# Shaping a minibinder against CsgE

How does a small protein grip a surface that mixes exposed backbone, aromatic rings and charge? That is the problem posed by this site on CsgE, a curli assembly and transport component from Salmonella typhi. A strand edge offers hydrogen bonds, tryptophans and phenylalanines offer greasy surfaces, and the charged residues around them need either water or a partner.

The target sequence: NEVEVEVPGLLTDHTVSSIGHEFYRAFSDKWESEYTGNLTINERPSARWGSWITITVNQDVIFQTFLFPMKRDFEKTVVFALAQTEEALNRRQIDQTLLSTSDLARDEF

The 65-residue starting binder: EYYEFFFEDPDEDARAAFLRFLEDEEVEEFVLEASEGGKDVAMLFEDEDGKGYYLRVSASRLSEQ

The two are predicted to dock like this:
């Protein structure tokens, strides 16, 4: 047992309404933990729009949507959010790798 | 003050729906807050008929100096 501890990804619930908590629960049930940083699901209730949901990584919003009180495609919205969050994290990881590679190449000169 | 919105590979219908969506000041405030500084944010929203749209949007503040 040489490698025992991995840093798991954290998913934080900052929702406040019942539909927001349902979104968080459905999202968290399906979210794979390949990402090791913090993801936060945030909610801002709106009288007109139901609930404004954002997903943030280190205070950066990477996905946003709203949930109507009687949302017909709730599950579809959760699945889409999962896909878009994964996409956004992959883009951030690729950008970080490109910047690091550029720095290494320049330094080796 | 002026803001410029940038769209990554936009569907014309999605862009038009989004601009109508922004007419609501609450929506505009949320989108600007999330997208300011050139951050590229994925957004899913629905129009009045329940049709869903997706786009990626960022916003930048235009300088007047």
């Amino acid at each position: 047992n040489e490698v025992e501890v991995e840093v798991p990804g954290l998913l934080t619930d900052h929702t406040v309404s019942s539909i927001g908590h349902e979104f968080y629960r459905a999202f968290s049930d399906k979210w794979e933990s390949e990402y090791t940083g913090n993801l936060t699901i945030n909610e801002r209730p709106s009288a007109r729009w139901g609930s404004w949901i954002t997903i943030t990584v280190n205070q950066d919003v990477i996905f946003q949507t709203f949930l109507f009180p009687m949302k017909r495609d709730f599950e579809k919205t959760v699945v889409f959010a999962l896909a878009q969050t994964e996409e956004a994290l992959n883009r951030r990881q690729i950008d970080q790798t490109l910047l690091s590679t550029s720095d290494l190449a320049r330094d080796e000169f | 003050e002026y803001y410029e919105f940038f769209f990554e590979d936009p569907d014309e219908d999605a862009r038009a729906a989004f601009l109508r969506f922004l007419e609501d000041e609450e929506v505009e405030e949320f989108v600007l807050e999330a997208s300011e500084g050139g951050k590229d944010v994925a957004m899913l929203f629905e129009d009045e008929d329940g049709k869903g749209y997706y786009l990626r949007v960022s916003a930048s503040r235009l300088s007047e100096q």

All structures and outcomes here are computed rather than measured, so real binding may differ. Each mutant carries one or more swaps in the binder and is compared with the parent, the best design so far.

## p.Ser60Arg

Does a positive charge on the binder's third strand matter? Predicted binding stays about level with p.Ser60Arg. Neither serine nor the longer arginine makes lasting contact with the target, so the charge probably has little to act on. The starting design remains the parent.

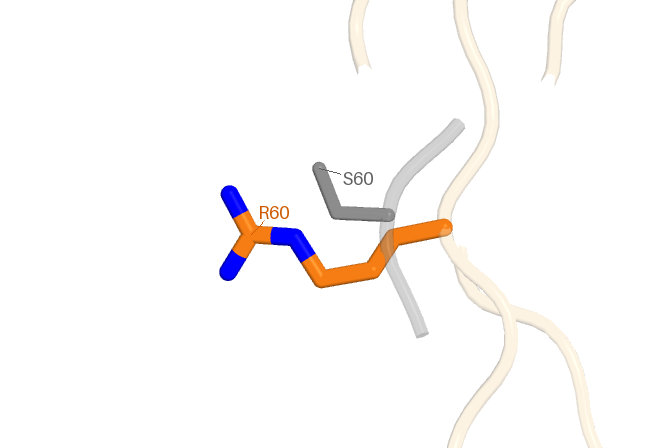
The p.Ser60Arg swap, old side chain in gray and new in orange, with no target residue (blue in other close-ups) near enough to draw. Here and below, any dashes link polar atoms that lie close in one sampled model; the text follows the consensus of the predictions, so the two can differ.

## p.Phe30Leu and p.Glu46Phe

What if the binder loses one ring and gains another? Together, p.Phe30Leu and p.Glu46Phe leave predicted binding little changed. In the second helix, leucine rests against the target's Arg44 and Trp52, as phenylalanine did. On the second strand, Phe46 trades a salt bridge to CsgE's Lys71 for packing and a backbone hydrogen bond with its Arg72. Gains and losses may cancel, and neither swap is kept.

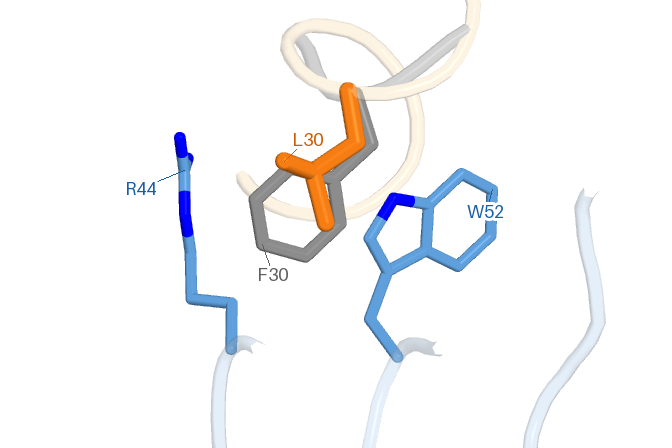
The p.Phe30Leu swap beside the target's Arg44 and Trp52.

## p.Leu19Tyr and p.Ser60Arg

How do two swaps away from the interface fare? Combining p.Leu19Tyr, in the first helix, with p.Ser60Arg is predicted to diminish binding. Neither original residue touches CsgE consistently, and the mutant cannot be placed reliably on the target, so contacts offer no explanation. The parent stands.

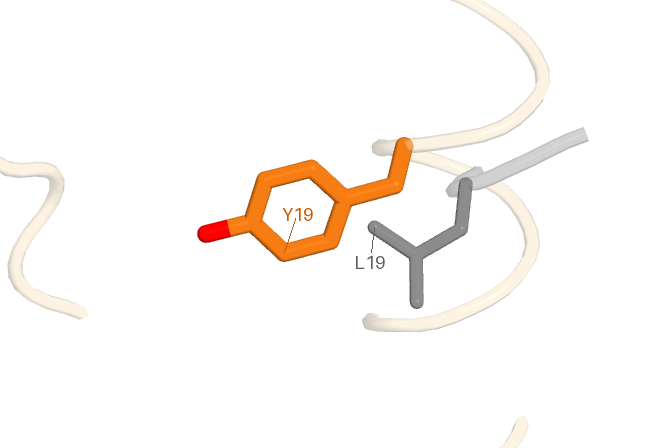
The p.Leu19Tyr swap, with no target residue close enough to show.

## p.Asp40Pro and p.Tyr54Asn

What comes of a proline in a loop and a smaller side chain on the third strand? The pair p.Asp40Pro and p.Tyr54Asn is predicted to boost binding. Pro40 gives up aspartate's salt bridge to the target's Arg91. Asn54 still touches CsgE's Phe80 but loses tyrosine's packing and hydrogen bond with its Gln84.

These losses do not explain the gain. Proline might stiffen the loop leading into the binder's second strand, but neither swap is tested alone. Both pass into the new parent.

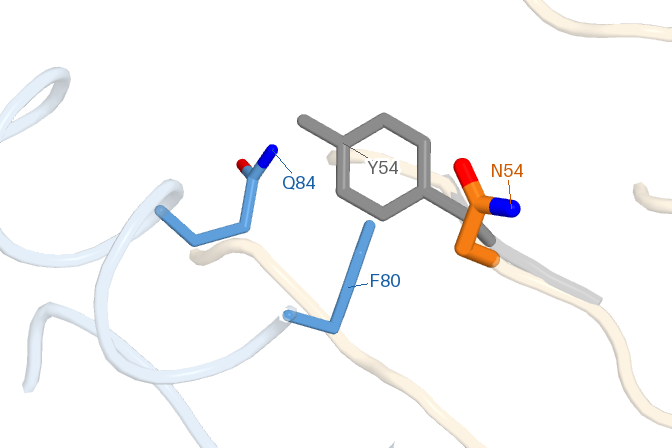
The p.Tyr54Asn swap with the target's Phe80 and Gln84.

## p.Phe21Leu and p.Val27Ala

Does side-chain size matter around the target's Trp49? Trimming both helices with p.Phe21Leu and p.Val27Ala makes little difference to expected binding. Both smaller residues still meet that tryptophan, although Leu21 loses phenylalanine's contact with CsgE's Phe66. Modest nonpolar groups seem sufficient here, but the parent is retained.

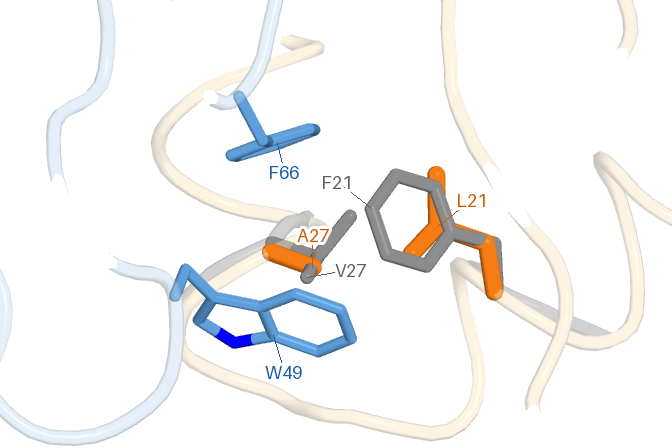
The p.Phe21Leu and p.Val27Ala swaps near the target's Trp49 and Phe66.

## p.Val27Ala and p.Ser60Arg

And if that alanine accompanies the arginine instead? With p.Val27Ala and p.Ser60Arg, modelled binding holds roughly steady. Ala27 preserves valine's contact with the target's Trp49, while Arg60 again finds no regular partner. Valine's extra carbons appear to add little. Neither swap is adopted here.

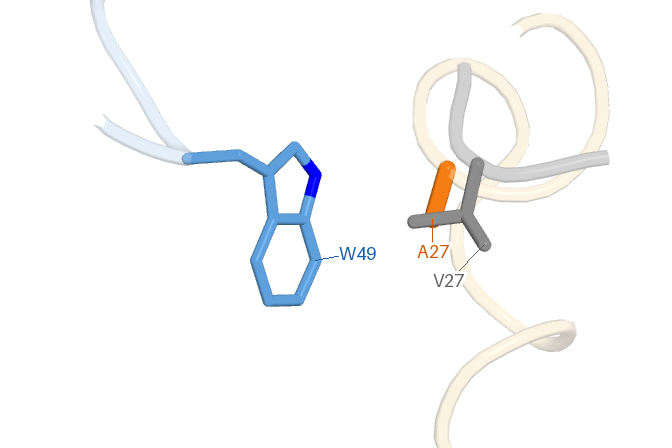
The p.Val27Ala swap against the target's Trp49.

## p.Ala42Leu

What does extra bulk do on the binder's second strand? The p.Ala42Leu swap is predicted to diminish binding. Leucine keeps alanine's backbone hydrogen bond to the target's Gln64 and contact with its Gln84, and also reaches its Phe63. However, the binder's Val41 loses touch with CsgE's Ile62, and the binder's Glu8 loses its salt bridge to CsgE's Arg91. A larger side chain may shift the paired strands, so alanine stays.

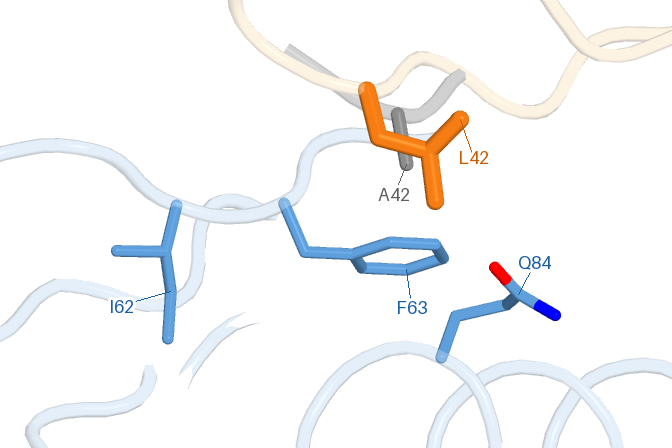
The p.Ala42Leu swap among the target's Ile62, Phe63 and Gln84.

## p.Phe21Leu

What does p.Phe21Leu do alone? It leaves predicted binding essentially unchanged. Leucine holds on to the target's Trp49 and lets go of its Phe66, which the binder's Val27 now touches. The ring therefore looks dispensable, though the parent keeps it.

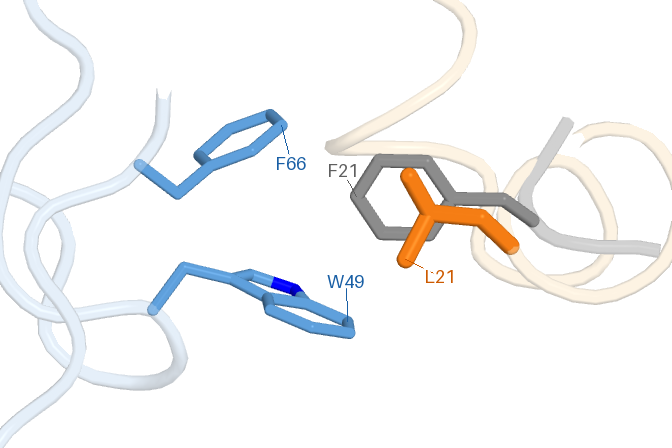
The p.Phe21Leu swap with the target's Trp49 and Phe66.

## p.Val41Ile and p.Ala42Ser

How does the second strand respond to an added carbon and a hydroxyl? Together, p.Val41Ile and p.Ala42Ser are predicted to diminish binding sharply. In the parent, Val41 lies against the target's Val61, Ile62 and Phe63, and Ala42 pairs with the backbone of its Gln64. The mutant has no dependable placement. Crowding or a poorly satisfied hydroxyl could be responsible, and both swaps are dropped.

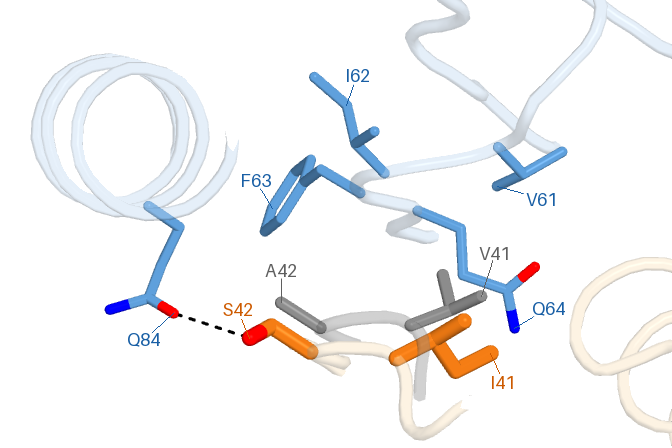
The p.Val41Ile and p.Ala42Ser swaps with the target's Val61, Ile62, Phe63, Gln64 and Gln84.

## p.Leu19Tyr, p.Phe21Leu and p.Val27Ala

What happens when three familiar helix swaps meet? The combination of p.Leu19Tyr, p.Phe21Leu and p.Val27Ala is predicted to boost binding. Leu21 and Ala27 stay on the target's Trp49, position 21 releases its Phe66, and the binder's Ala34 and Ser35 gain contacts with CsgE's Gln64.

The two trims were neutral on this same parent, which points to Tyr19 in this setting. Yet it has no persistent target contact and was earlier part of a losing pair, so its effect is probably indirect and dependent on context. All three swaps carry forward.

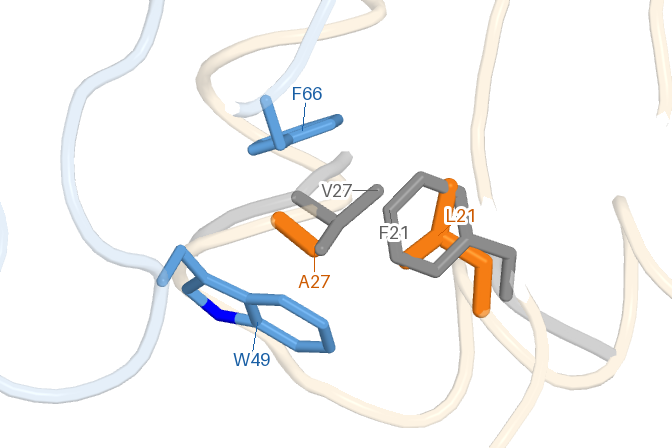
The p.Phe21Leu and p.Val27Ala swaps beside the target's Trp49 and Phe66.

## p.Leu21Phe and p.Arg61Pro

Does restoring the ring, alongside a third-strand proline, change anything? Expected binding is much the same with p.Leu21Phe and p.Arg61Pro. Phe21 keeps the target's Trp49 and regains its Phe66, while neither residue at binder position 61 engages CsgE steadily. The extra ring contact again seems optional, and the parent stays.

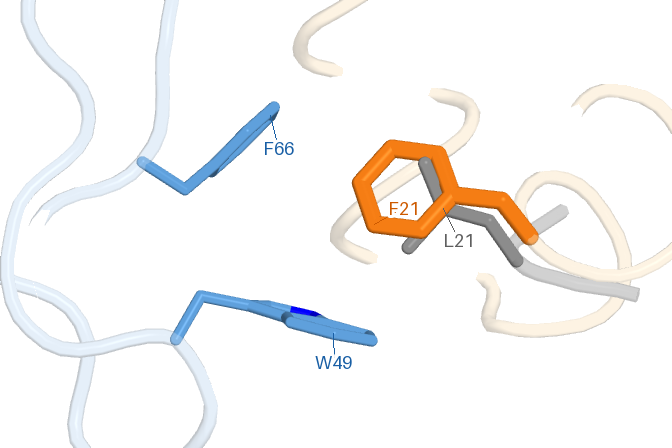
The p.Leu21Phe swap near the target's Trp49 and Phe66.

## p.Phe30Tyr and p.Glu46Phe

What if Phe46 is paired with tyrosine at binder position 30? Making p.Phe30Tyr and p.Glu46Phe is predicted to diminish binding greatly. The parent's Phe30 nestles among the target's Arg44, Ser46, Trp52 and Phe66, and the parent's Glu46 pairs with CsgE's Lys71. Where the mutant sits is uncertain. Phe46 was tolerated alongside Leu30, so suspicion falls on tyrosine's hydroxyl, although that comparison involves a different parent. Neither swap survives.

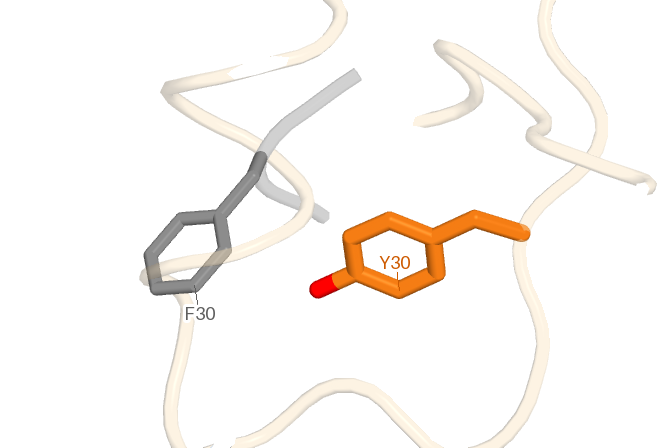
The p.Phe30Tyr swap, with the old binder overlaid on the new pose and no target residue near enough to draw.

## p.Met43Val

How does a branched, strand-favoring residue fare at binder position 43? Here p.Met43Val is predicted to diminish binding. Both side chains touch the target's Gln64, and the binder's Leu44 even gains a backbone hydrogen bond to CsgE's Phe66, while the binder's Ala34 loses CsgE's Trp52. These changes give no clear cause, though flexible methionine may fit better. It stays.

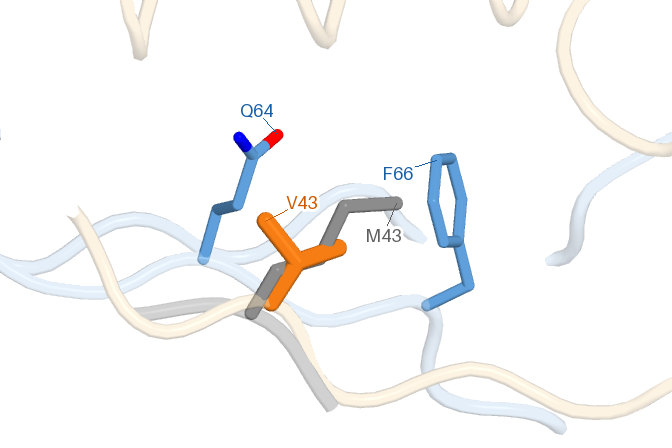
The p.Met43Val swap with the target's Gln64 and Phe66.

## p.Glu36Ala

What follows from removing a charge in the second helix? On its own, p.Glu36Ala is predicted to boost binding. Neither residue makes sustained contact with the target, but the binder's Lys39 gains a salt bridge to CsgE's Asp60, and the binder's Phe30 reaches CsgE's Trp49. Meanwhile, binder residues Ala34 and Ser35 lose contacts. Alanine favors helices and may subtly reposition this one and the following loop. This mutant becomes the parent.

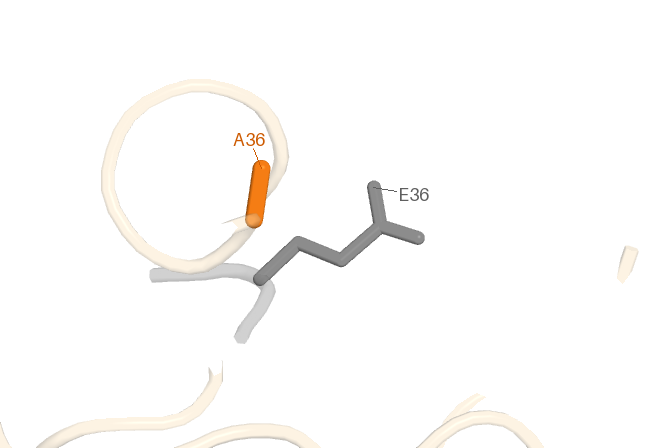
The p.Glu36Ala swap, with no target residue within drawing range.

## p.Glu33Tyr and p.Pro40Met

What do larger side chains do in that helix and loop? Jointly, p.Glu33Tyr and p.Pro40Met are predicted to diminish binding severely. The parent's Glu33 forms a salt bridge with the target's Arg44 and leans on its Trp52, while the parent's Pro40 only grazes CsgE's Val61. No trustworthy arrangement emerges for the mutant. Losing the charge pair, loosening the loop or both might explain this, and the parent is kept.

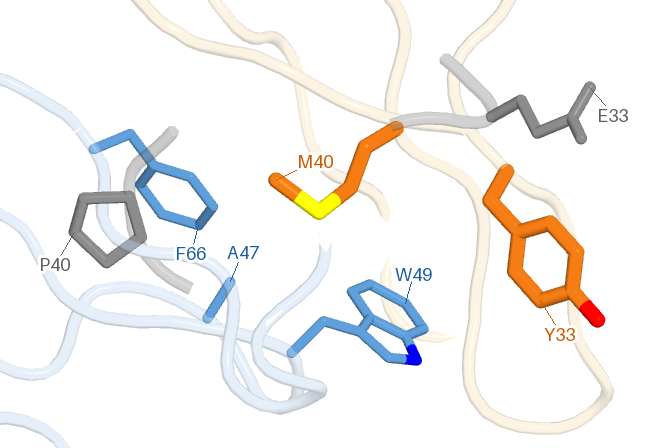
The p.Glu33Tyr and p.Pro40Met swaps, with the old binder overlaid on the new pose and the target's Ala47, Trp49 and Phe66 drawn.

## What CsgE asks of a binder

The best design overall carries p.Leu19Tyr, p.Phe21Leu, p.Val27Ala, p.Glu36Ala, p.Asp40Pro and p.Tyr54Asn. Its predicted binding is far better than the starting design's, with moderate confidence in the modelled interface.

Its sequence: EYYEFFFEDPDEDARAAFYRLLEDEEAEEFVLEASAGGKPVAMLFEDEDGKGYNLRVSASRLSEQ

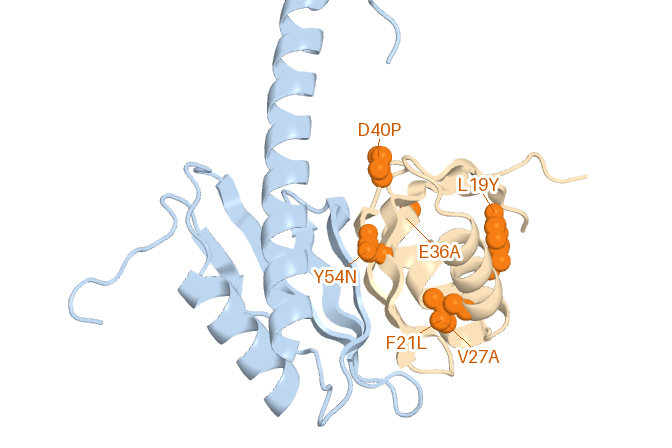
The final complex, with the target pale blue, the binder pale orange and side chains that differ from the start as orange spheres.

The predictions favor a binder strand that pairs with the backbone of CsgE's Ile62 and Gln64. Along it, they favor compact, nonpolar Val41 and Ala42 and flexible Met43, with Leu44 covering the target's Phe63, Thr77 and Phe80.

The helices supply a second nonpolar patch. Binder position 30 suits phenylalanine, or possibly leucine, against the target's Trp52, while Leu21 and Ala27 suffice beside its Trp49. Around the rim, the binder's Glu8, Asp24, Glu33, Lys39 and Glu46 pair with the target's Arg91, Arg48, Arg44, Asp60 and Lys71, respectively. Positions with little direct contact count too: Ala36 is favored, as are Tyr19 and Pro40 with their companion swaps.

The predictions argue against leucine at binder position 42 and valine at 43, and most strongly against the pairs Ile41 with Ser42, Tyr30 with Phe46, and Tyr33 with Met40. Overall, they favor a close-fitting strand and matched charges over added bulk at the interface.